Nanobody variants against an Akkermansia nucleotidyltransferase domain protein

The target is a polymerase beta nucleotidyltransferase domain-containing protein from Akkermansia: MCGKSEHDGGERGLNDGLTAKVRSGIREILSQTPQIRKAVLFGSRALGTWKPASDIDLALEGEELDLSVLLTLQAHLTELNLPVEVDLIIRNRITNPDLEHHIHAYGKEWFSRSME

The starting nanobody, numbered sequentially along its chain: EVQLVESGGGVVQPGGSLRLSCAASGFPIRFVWMYWYRQAAGIERELIASIFSRSFIKYVDSVKGRFTISRDNSENTMYLQMNSLRAEDTGLYYCAADLEVLLPRLTEGLYWGQGTLVTVSS

Predicted starting complex, target first:
Amino acid sequence: MCGKSEHDGGERGLNDGLTAKVRSGIREILSQTPQIRKAVLFGSRALGTWKPASDIDLALEGEELDLSVLLTLQAHLTELNLPVEVDLIIRNRITNPDLEHHIHAYGKEWFSRSME
Amino acid sequence: EVQLVESGGGVVQPGGSLRLSCAASGFPIRFVWMYWYRQAAGIERELIASIFSRSFIKYVDSVKGRFTISRDNSENTMYLQMNSLRAEDTGLYYCAADLEVLLPRLTEGLYWGQGTLVTVSS
């Protein structure tokens, strides 16, 4: 028996159109930002309907997130020189019910800080 | 100081086009959900379009295919391109922003501009 199990498309499918290098670079910056408890990919890349120029949309969770943290985080992300924009929003303050539903139904967790 | 200033309204014939602008100051629009609303005389404001990113845009059915929302983060300005205008598009057009995530505020709900008037008449 060749050893390996396969999860079918939806569970295995990281159909976000991003390379492992891009994900790793973004995740490293997220990990270095202690105010972030979780980061969830949403938008077209989470839905699998992305185009090469599509933004990377991230919803951030954390009680200490504020504008200052977002500006610092954006500056670090800009230093990656990605060919697309990275859009950031603080999830726990979202008031748009359609957006919250979208993140709940289709969001893909990219980062989670353990033990807390 | 937070400010939203709409411009670009005017009088246009049916079938015509207008481009509205919403210039924001006091916060970077790239971090917030932005909206266009309109209000005809004697009617409640109605949402017509919203934008968070180029990939996350929504329209109500009555404007879909005729109106295009966009934003320019470097100019800190949101736009509404309105084509194939009809008499029923007449009204006061407002931009709005969900600022609760960025600024501590005592009030709930959206932050509003003062509006720009669009009149579609022959």

All structures and effects on binding described here are computed predictions, not measurements.

Round 1 tries Arg54→Asn + Ser55→Leu + Asp98→Asn in the binder. Arg54 forms a salt bridge with target Asp55, Ser55 rests against target Ser44, and Asp98 hydrogen-bonds to target Thr95. Predicted affinity for this variant drops sharply. No reliable binding arrangement emerges, so the contacts cannot say which mutation is responsible.

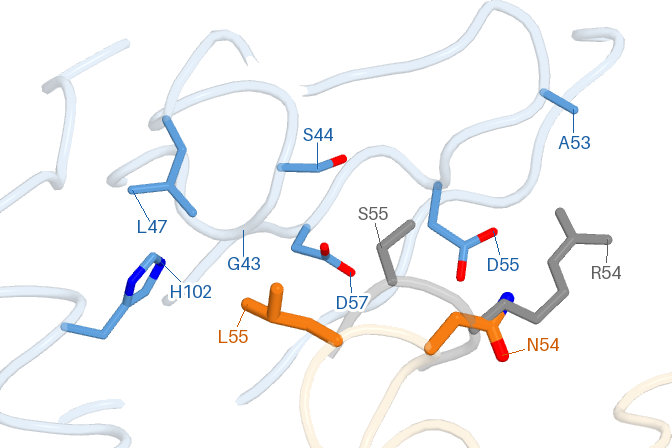
Ser55→Leu and Arg54→Asn near target Ser44, Ala53 and Asp55, with old side chains gray, new ones orange and target residues blue. Each close-up shows one of several predicted models, with close polar atoms joined by dashes; some don't hold up in repeat predictions, and the text doesn't count them.

Round 2 makes Phe31→Val + Ser53→Lys + Val101→Asp. Phe31 lies in a patch formed by target Leu67, Leu70, Leu71, Gln74 and Leu88, Ser53 hydrogen-bonds to target Asp57, and Val101 meets target Arg93. This form is predicted to grip far less tightly. Its placement is uncertain, but valine would plausibly leave much of the leucine patch uncovered.

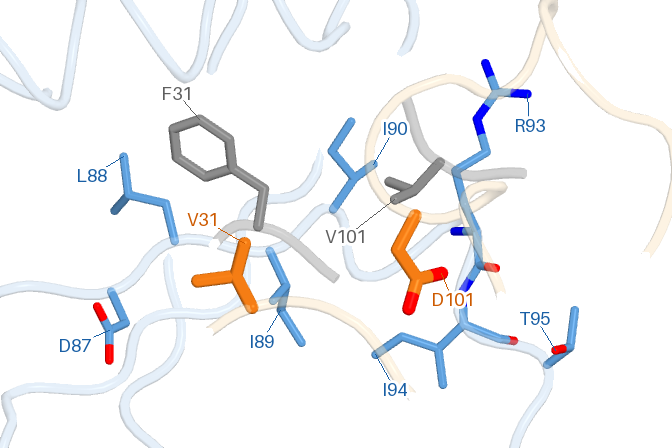
Phe31→Val and Val101→Asp beside target Leu88, Ile89 and Arg93.

Round 3 pairs Arg30→Gln + Ser53→Arg, replacing the salt-bridge partner of target Glu85 and the serine bonded to target Asp57. Were the binder to take these on, the expected result would be a large loss of binding. There is no convincing complex. Rounds 2 and 3 both put a positive charge at binder position 53, which may be unwelcome despite the nearby acid.

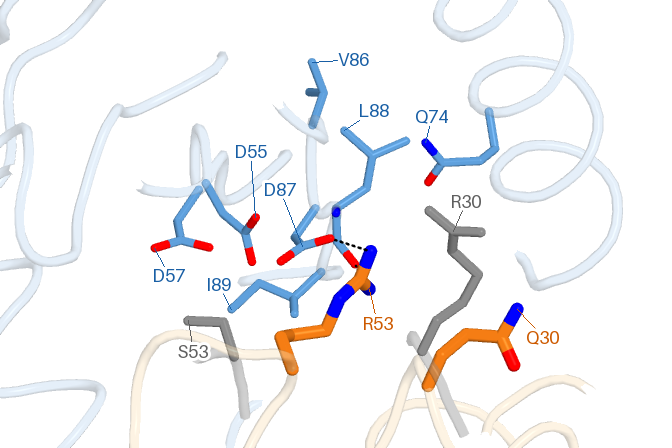
Ser53→Arg and Arg30→Gln with target Asp57, Gln74 and Asp87.

Round 4 introduces Phe52→Thr + Phe56→Pro in CDR2. Phe52 sits against target Phe42, Asp87 and Ile89, and Phe56 against target Leu99 and His102. Computed affinity falls steeply, and the binder finds no dependable position. Losing both rings probably sacrifices hydrophobic burial, and proline may also distort the loop.

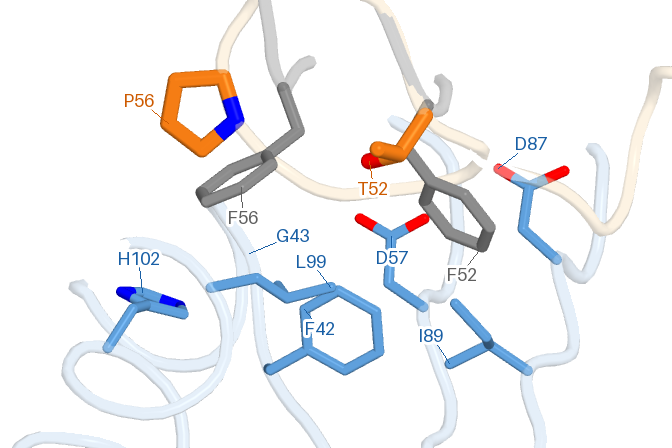
Phe52→Thr and Phe56→Pro, overlaid on the earlier pose, near target Phe42, Ile89 and Leu99.

Round 5, still from the starting design, tries Arg54→Ser + Leu103→Phe + Gly109→Pro. Only Arg54 has steady partners, target Ala53 and Asp55. The modelled grip tightens, and this becomes the best design so far. Ser54 keeps the backbone hydrogen bond to target Asp55 without the salt bridge, Phe103 reaches target Leu67, and Pro109 makes no lasting contact. Added cover for that leucine is a plausible source of the gain, though it is not tested alone.

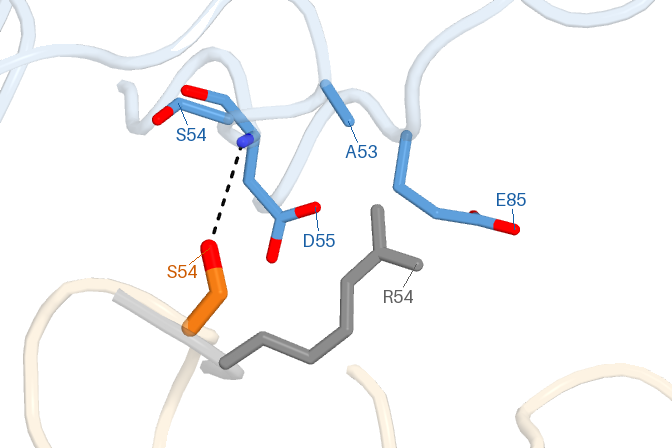
Arg54→Ser beside target Ala53 and Asp55.

Round 6 makes Phe31→Tyr + Val101→Glu, altering the ring in the leucine patch and the valine against target Ile89 and Arg93. Adopting them would be expected to weaken binding. Tyr31 hydrogen-bonds to target Gln74 but leaves target Leu71, while Glu101 bonds to the backbone of target Ile90. The new bonds may not repay the cost of stripping water from polar groups in such greasy surroundings.

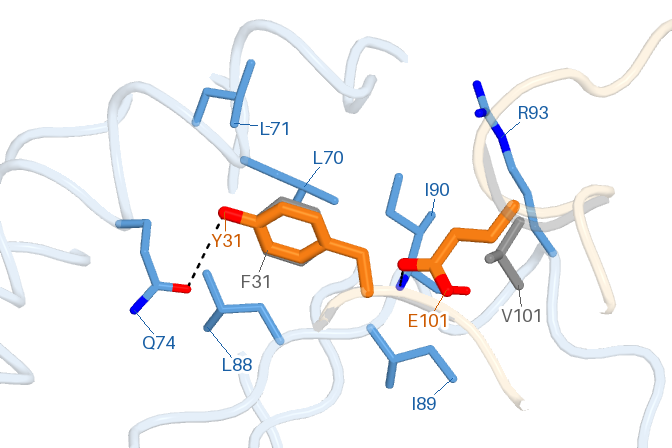
Phe31→Tyr and Val101→Glu with target Leu71, Gln74, Ile90 and Arg93.

Round 7 combines Ser55→Asp + Glu100→Leu + Val101→Thr. At this point Ser55 bonds to target Asp57, Glu100 leans on target Thr95, and Val101 meets target Ile89 and Arg93. Predicted affinity rises substantially, and all three mutations are kept. Asp55 hydrogen-bonds to target Ser44, though it sits near the like charge of target Asp57. Leu100 takes over the packing and backbone bond with target Arg93, Thr101 settles against target Ile90 and Ile94, and Leu102 gains a backbone bond with target Leu67. This suggests that CDR3 seats better as a whole.

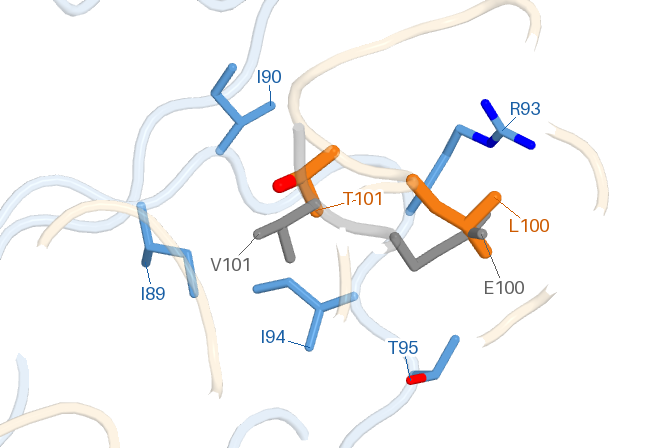
Val101→Thr and Glu100→Leu against target Ile90, Arg93 and Ile94.

Round 8 tries Asp55→Ser + Thr101→Val, reverting the residues that meet target Ser44 and target Ile90 and Ile94. This form is predicted to hold less tightly. Ser55 only grazes the target, Val101 returns to target Arg93, and binder Asp98 loses its bond to the backbone of target Thr95. Leu100 alone therefore seems insufficient for the full gain of round 7.

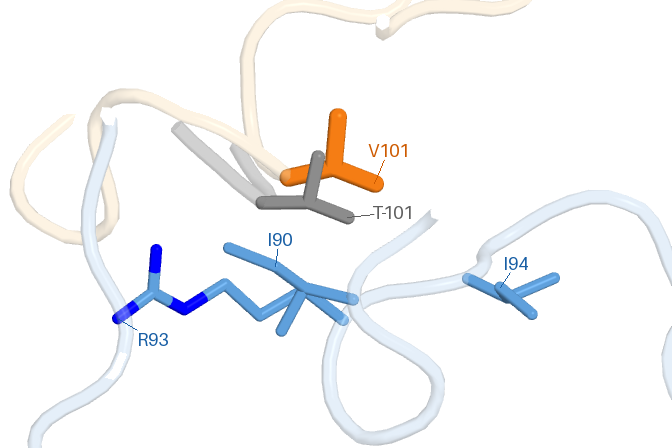
Thr101→Val with target Ile90, Arg93 and Ile94.

Round 9 introduces Trp33→Thr + Leu100→Lys. Trp33 spans target Ile89, Asn96 and Leu99, and Leu100 lies along target Arg93. The computed result is a severe loss of binding, with no trustworthy pose. Lost ring packing or repulsion between lysine and the target arginine could contribute, but this pair cannot separate them.

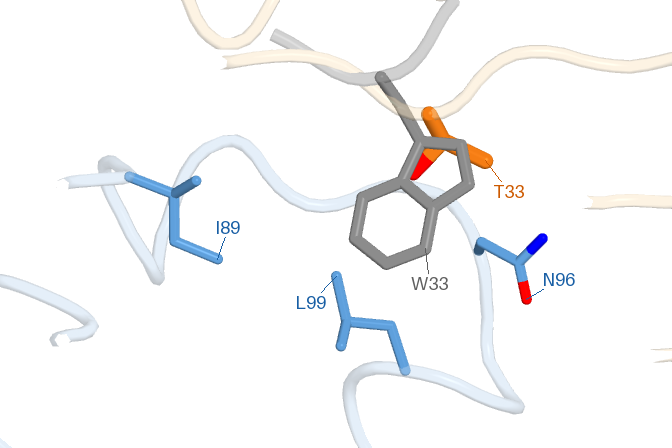
Trp33→Thr near target Ile89, Asn96 and Leu99.

Round 10 makes Phe52→His + Pro104→Glu. Phe52 covers target Phe42, Asp87 and Ile89, and the Pro104 backbone bonds to target Arg93. Predicted affinity goes down markedly, and the binder cannot be placed with confidence. Histidine may be too polar for that surface, and removing proline may loosen CDR3.

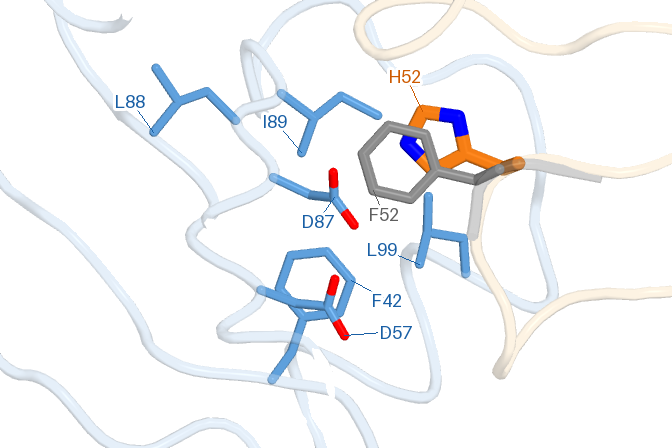
Phe52→His among target Phe42, Asp87 and Ile89.

Round 11 tests Phe31→Leu + Tyr35→Gly + Asp55→Leu. Phe31 fills the leucine patch, Tyr35 brushes target Asn96, and Asp55 bonds to target Ser44. The modelled grip is much weaker. Leu31 only skims the patch, Gly35 has no steady partner, and Leu55 touches target Gly43 and Ser44 without hydrogen bonds. Hydrophobicity alone may not suffice at position 31, although the other losses could matter as much.

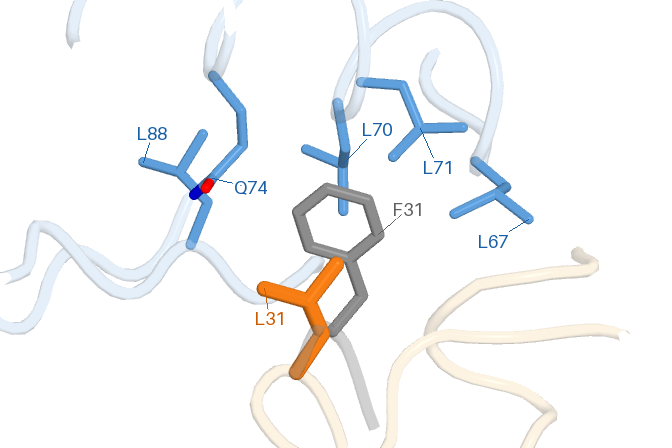
Phe31→Leu with target Leu67, Leu70, Leu71 and Leu88.

Round 12 pairs Trp33→Val + Asp55→Ser, changing the ring over target Ile89, Asn96 and Leu99 and the acid bonded to target Ser44. Taking these on is predicted to improve binding, giving a new best design so far. Val33 makes only glancing contact, but Ser55 now keeps the bonds to target Ser44, Ser53 bonds to target Asp57, and Phe52 reaches target Leu88. Less bulk and less repulsion from target Asp57 may let CDR2 settle. Since Ser55 works here, the loss in round 8 may owe more to Thr101→Val.

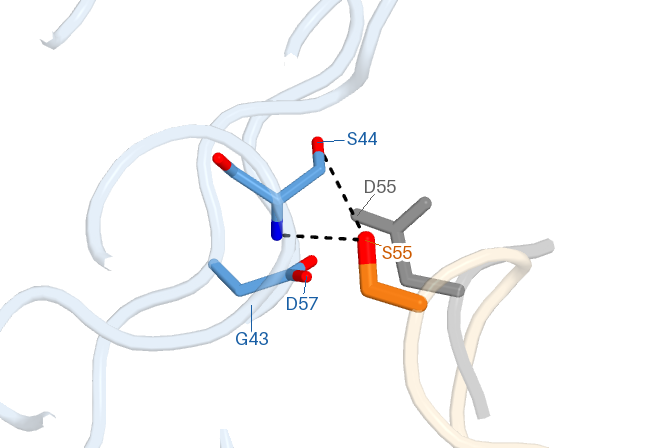
Asp55→Ser beside target Gly43, Ser44 and Asp57.

Round 13 tries Arg105→Asn + Pro109→Glu. Arg105 has no stable contact, and Pro109 lightly touches target Thr95. Predicted affinity stays about the same, so neither mutation is kept. Asn105 grazes target Arg93 and Glu109 rests on target Thr95, while Thr101 slips off target Ile90 and Arg93. These shifts may simply cancel.

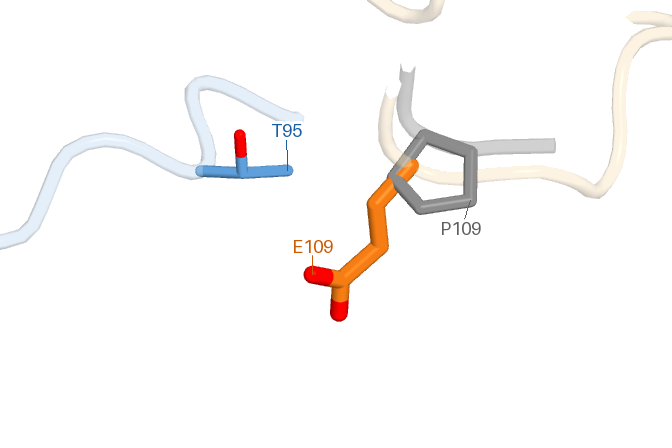
Pro109→Glu next to target Thr95.

Round 14 makes Tyr35→Lys + Ser50→Asp + Ser55→Asp. Tyr35 now hydrogen-bonds to target Asn96, Ser50 just reaches the same residue, and Ser55 bonds to target Ser44. This form is expected to grip far more weakly, and it has no well-defined bound position. Aspartate at 55 was accommodated in round 7, which casts more suspicion on the new charges near target Asn96.

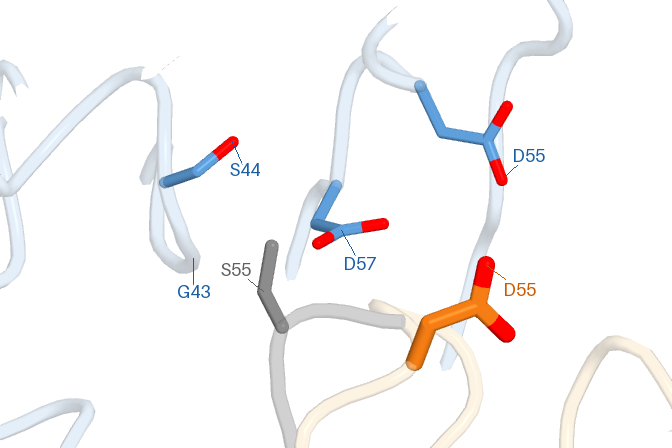
Ser55→Asp, overlaid on the earlier pose, near target Ser44, Asp55 and Asp57.

Round 15 combines Leu100→Lys + Arg105→Asp + Leu110→Glu. Only Leu100 makes steady contact, with target Arg93. Were the binder to adopt them, predicted binding would hardly change, and they are not carried forward. The Lys100 and Thr101 backbones bond to target Arg93 in place of those of Pro104 and Leu106. Lysine is thus tolerable at 100 here, as valine is at 33, leaving round 9 without a simple explanation.

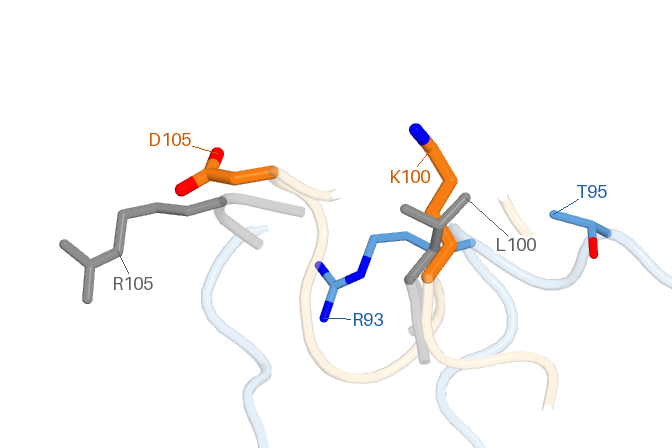
Leu100→Lys and Arg105→Asp with target Arg93 and Thr95.

Round 16 introduces Phe56→Arg + Leu106→Ala. Phe56 lies across target Asn96, Asp98 and Leu99, and the Leu106 backbone bonds to target Arg93. Computed affinity falls a long way, with no credible docking. Alanine can in principle make the same backbone bond, so the lost ring is the likelier cause, though leucine could also support the loop.

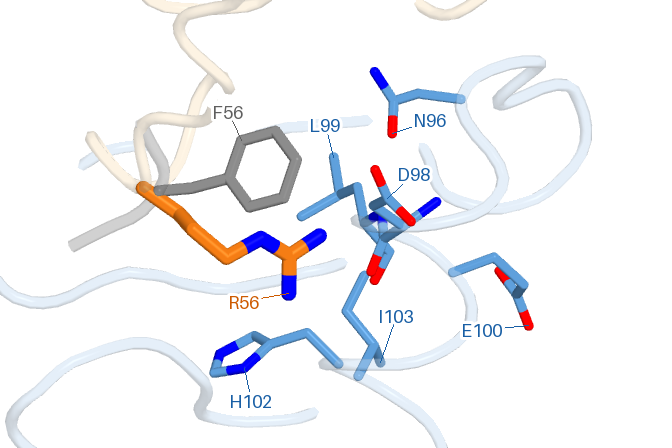
Phe56→Arg, overlaid on the earlier pose, near target Asn96, Asp98 and Leu99.

Round 17 tests Ser53→Asp + Ser55→Gly + Phe103→Asp, at residues that meet target Asp57, Ser44 and Leu67 respectively. The predicted grip is far looser, and the binding geometry is unresolved. Each mutation could hurt: Asp53 would face an acid, Gly55 lacks the hydroxyl, and Asp103 would put a charge against a leucine.

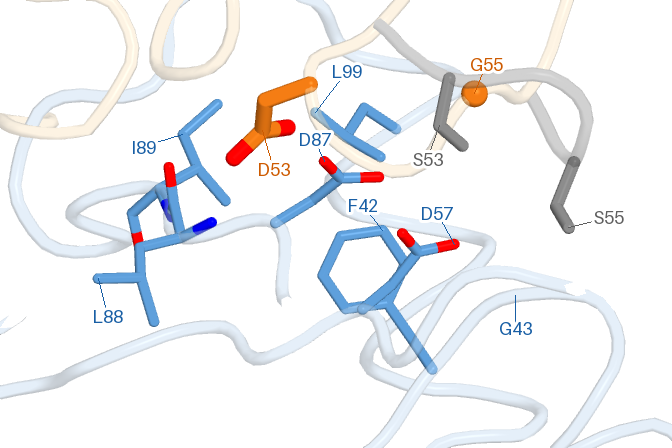
Ser53→Asp and Ser55→Gly, overlaid on the earlier pose, near target Gly43, Asp57 and Asp87.

Round 18 pairs Arg30→Lys + Ser53→Met. Arg30 engages target Gln74 and Glu85, and Ser53 bonds to target Asp57. The expected result is essentially no change in binding, so the best design so far stands. Lys30 makes only faint contact, Met53 lies against target Asp87, and binder Arg71 loses its salt bridge to that residue. The lost polar contacts appear replaceable, and size alone is unlikely to explain the earlier results involving position 53.

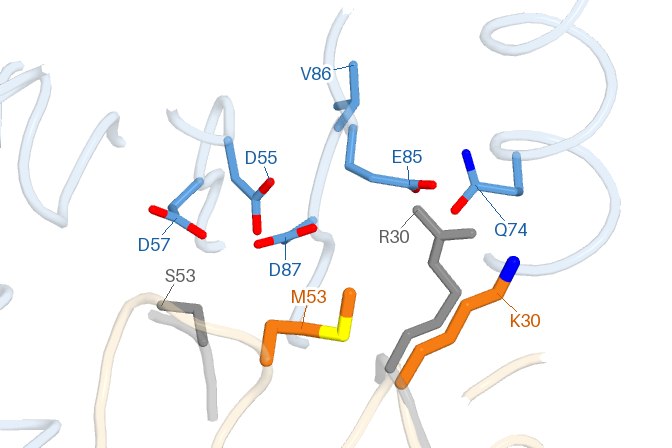
Arg30→Lys and Ser53→Met with target Asp57, Gln74, Glu85 and Asp87.

The best design overall comes from round 12 and is predicted to bind far better than the start, with a confidently modelled interface. It carries Trp33→Val + Arg54→Ser + Glu100→Leu + Val101→Thr + Leu103→Phe + Gly109→Pro, with position 55 back at serine.

Its sequence is: EVQLVESGGGVVQPGGSLRLSCAASGFPIRFVVMYWYRQAAGIERELIASIFSSSFIKYVDSVKGRFTISRDNSENTMYLQMNSLRAEDTGLYYCAADLLTLFPRLTEPLYWGQGTLVTVSS

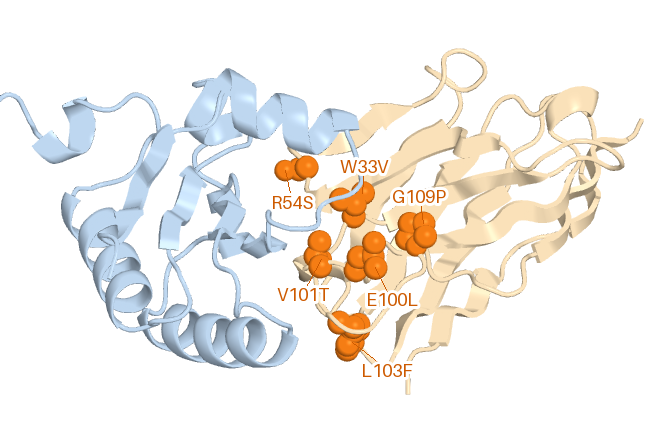
The whole final complex, with the target pale blue, the binder pale orange and side chains that differ from the start as orange spheres.

The predictions favor aromatic rings on this target's hydrophobic surfaces, bearing in mind that the mutations always come in groups. Binder Phe31 fills the leucine patch, with Leu102 and Phe103 adding cover at target Leu67. Phe52 sits over target Phe42 and Ile89, and Phe56 over target Leu99. Around them, small hydroxyl-bearing residues do well: Ser55 at target Ser44, Thr101 at target Ile90 and Ile94, and Ser53 at target Asp57, although methionine also serves at 53. Binder Tyr35 and Asp98 supply hydrogen bonds to target Asn96 and Thr95, while CDR3 holds target Arg93 largely through its backbone.

There is latitude at binder positions 30, 100, 105, 109 and 110, and neither 33 nor 54 needs a large side chain. The predictions argue against shrinking the rings at 31, 52 and 56 or making them more polar, and against placing a charge of either sign at 53 or an acid at 101.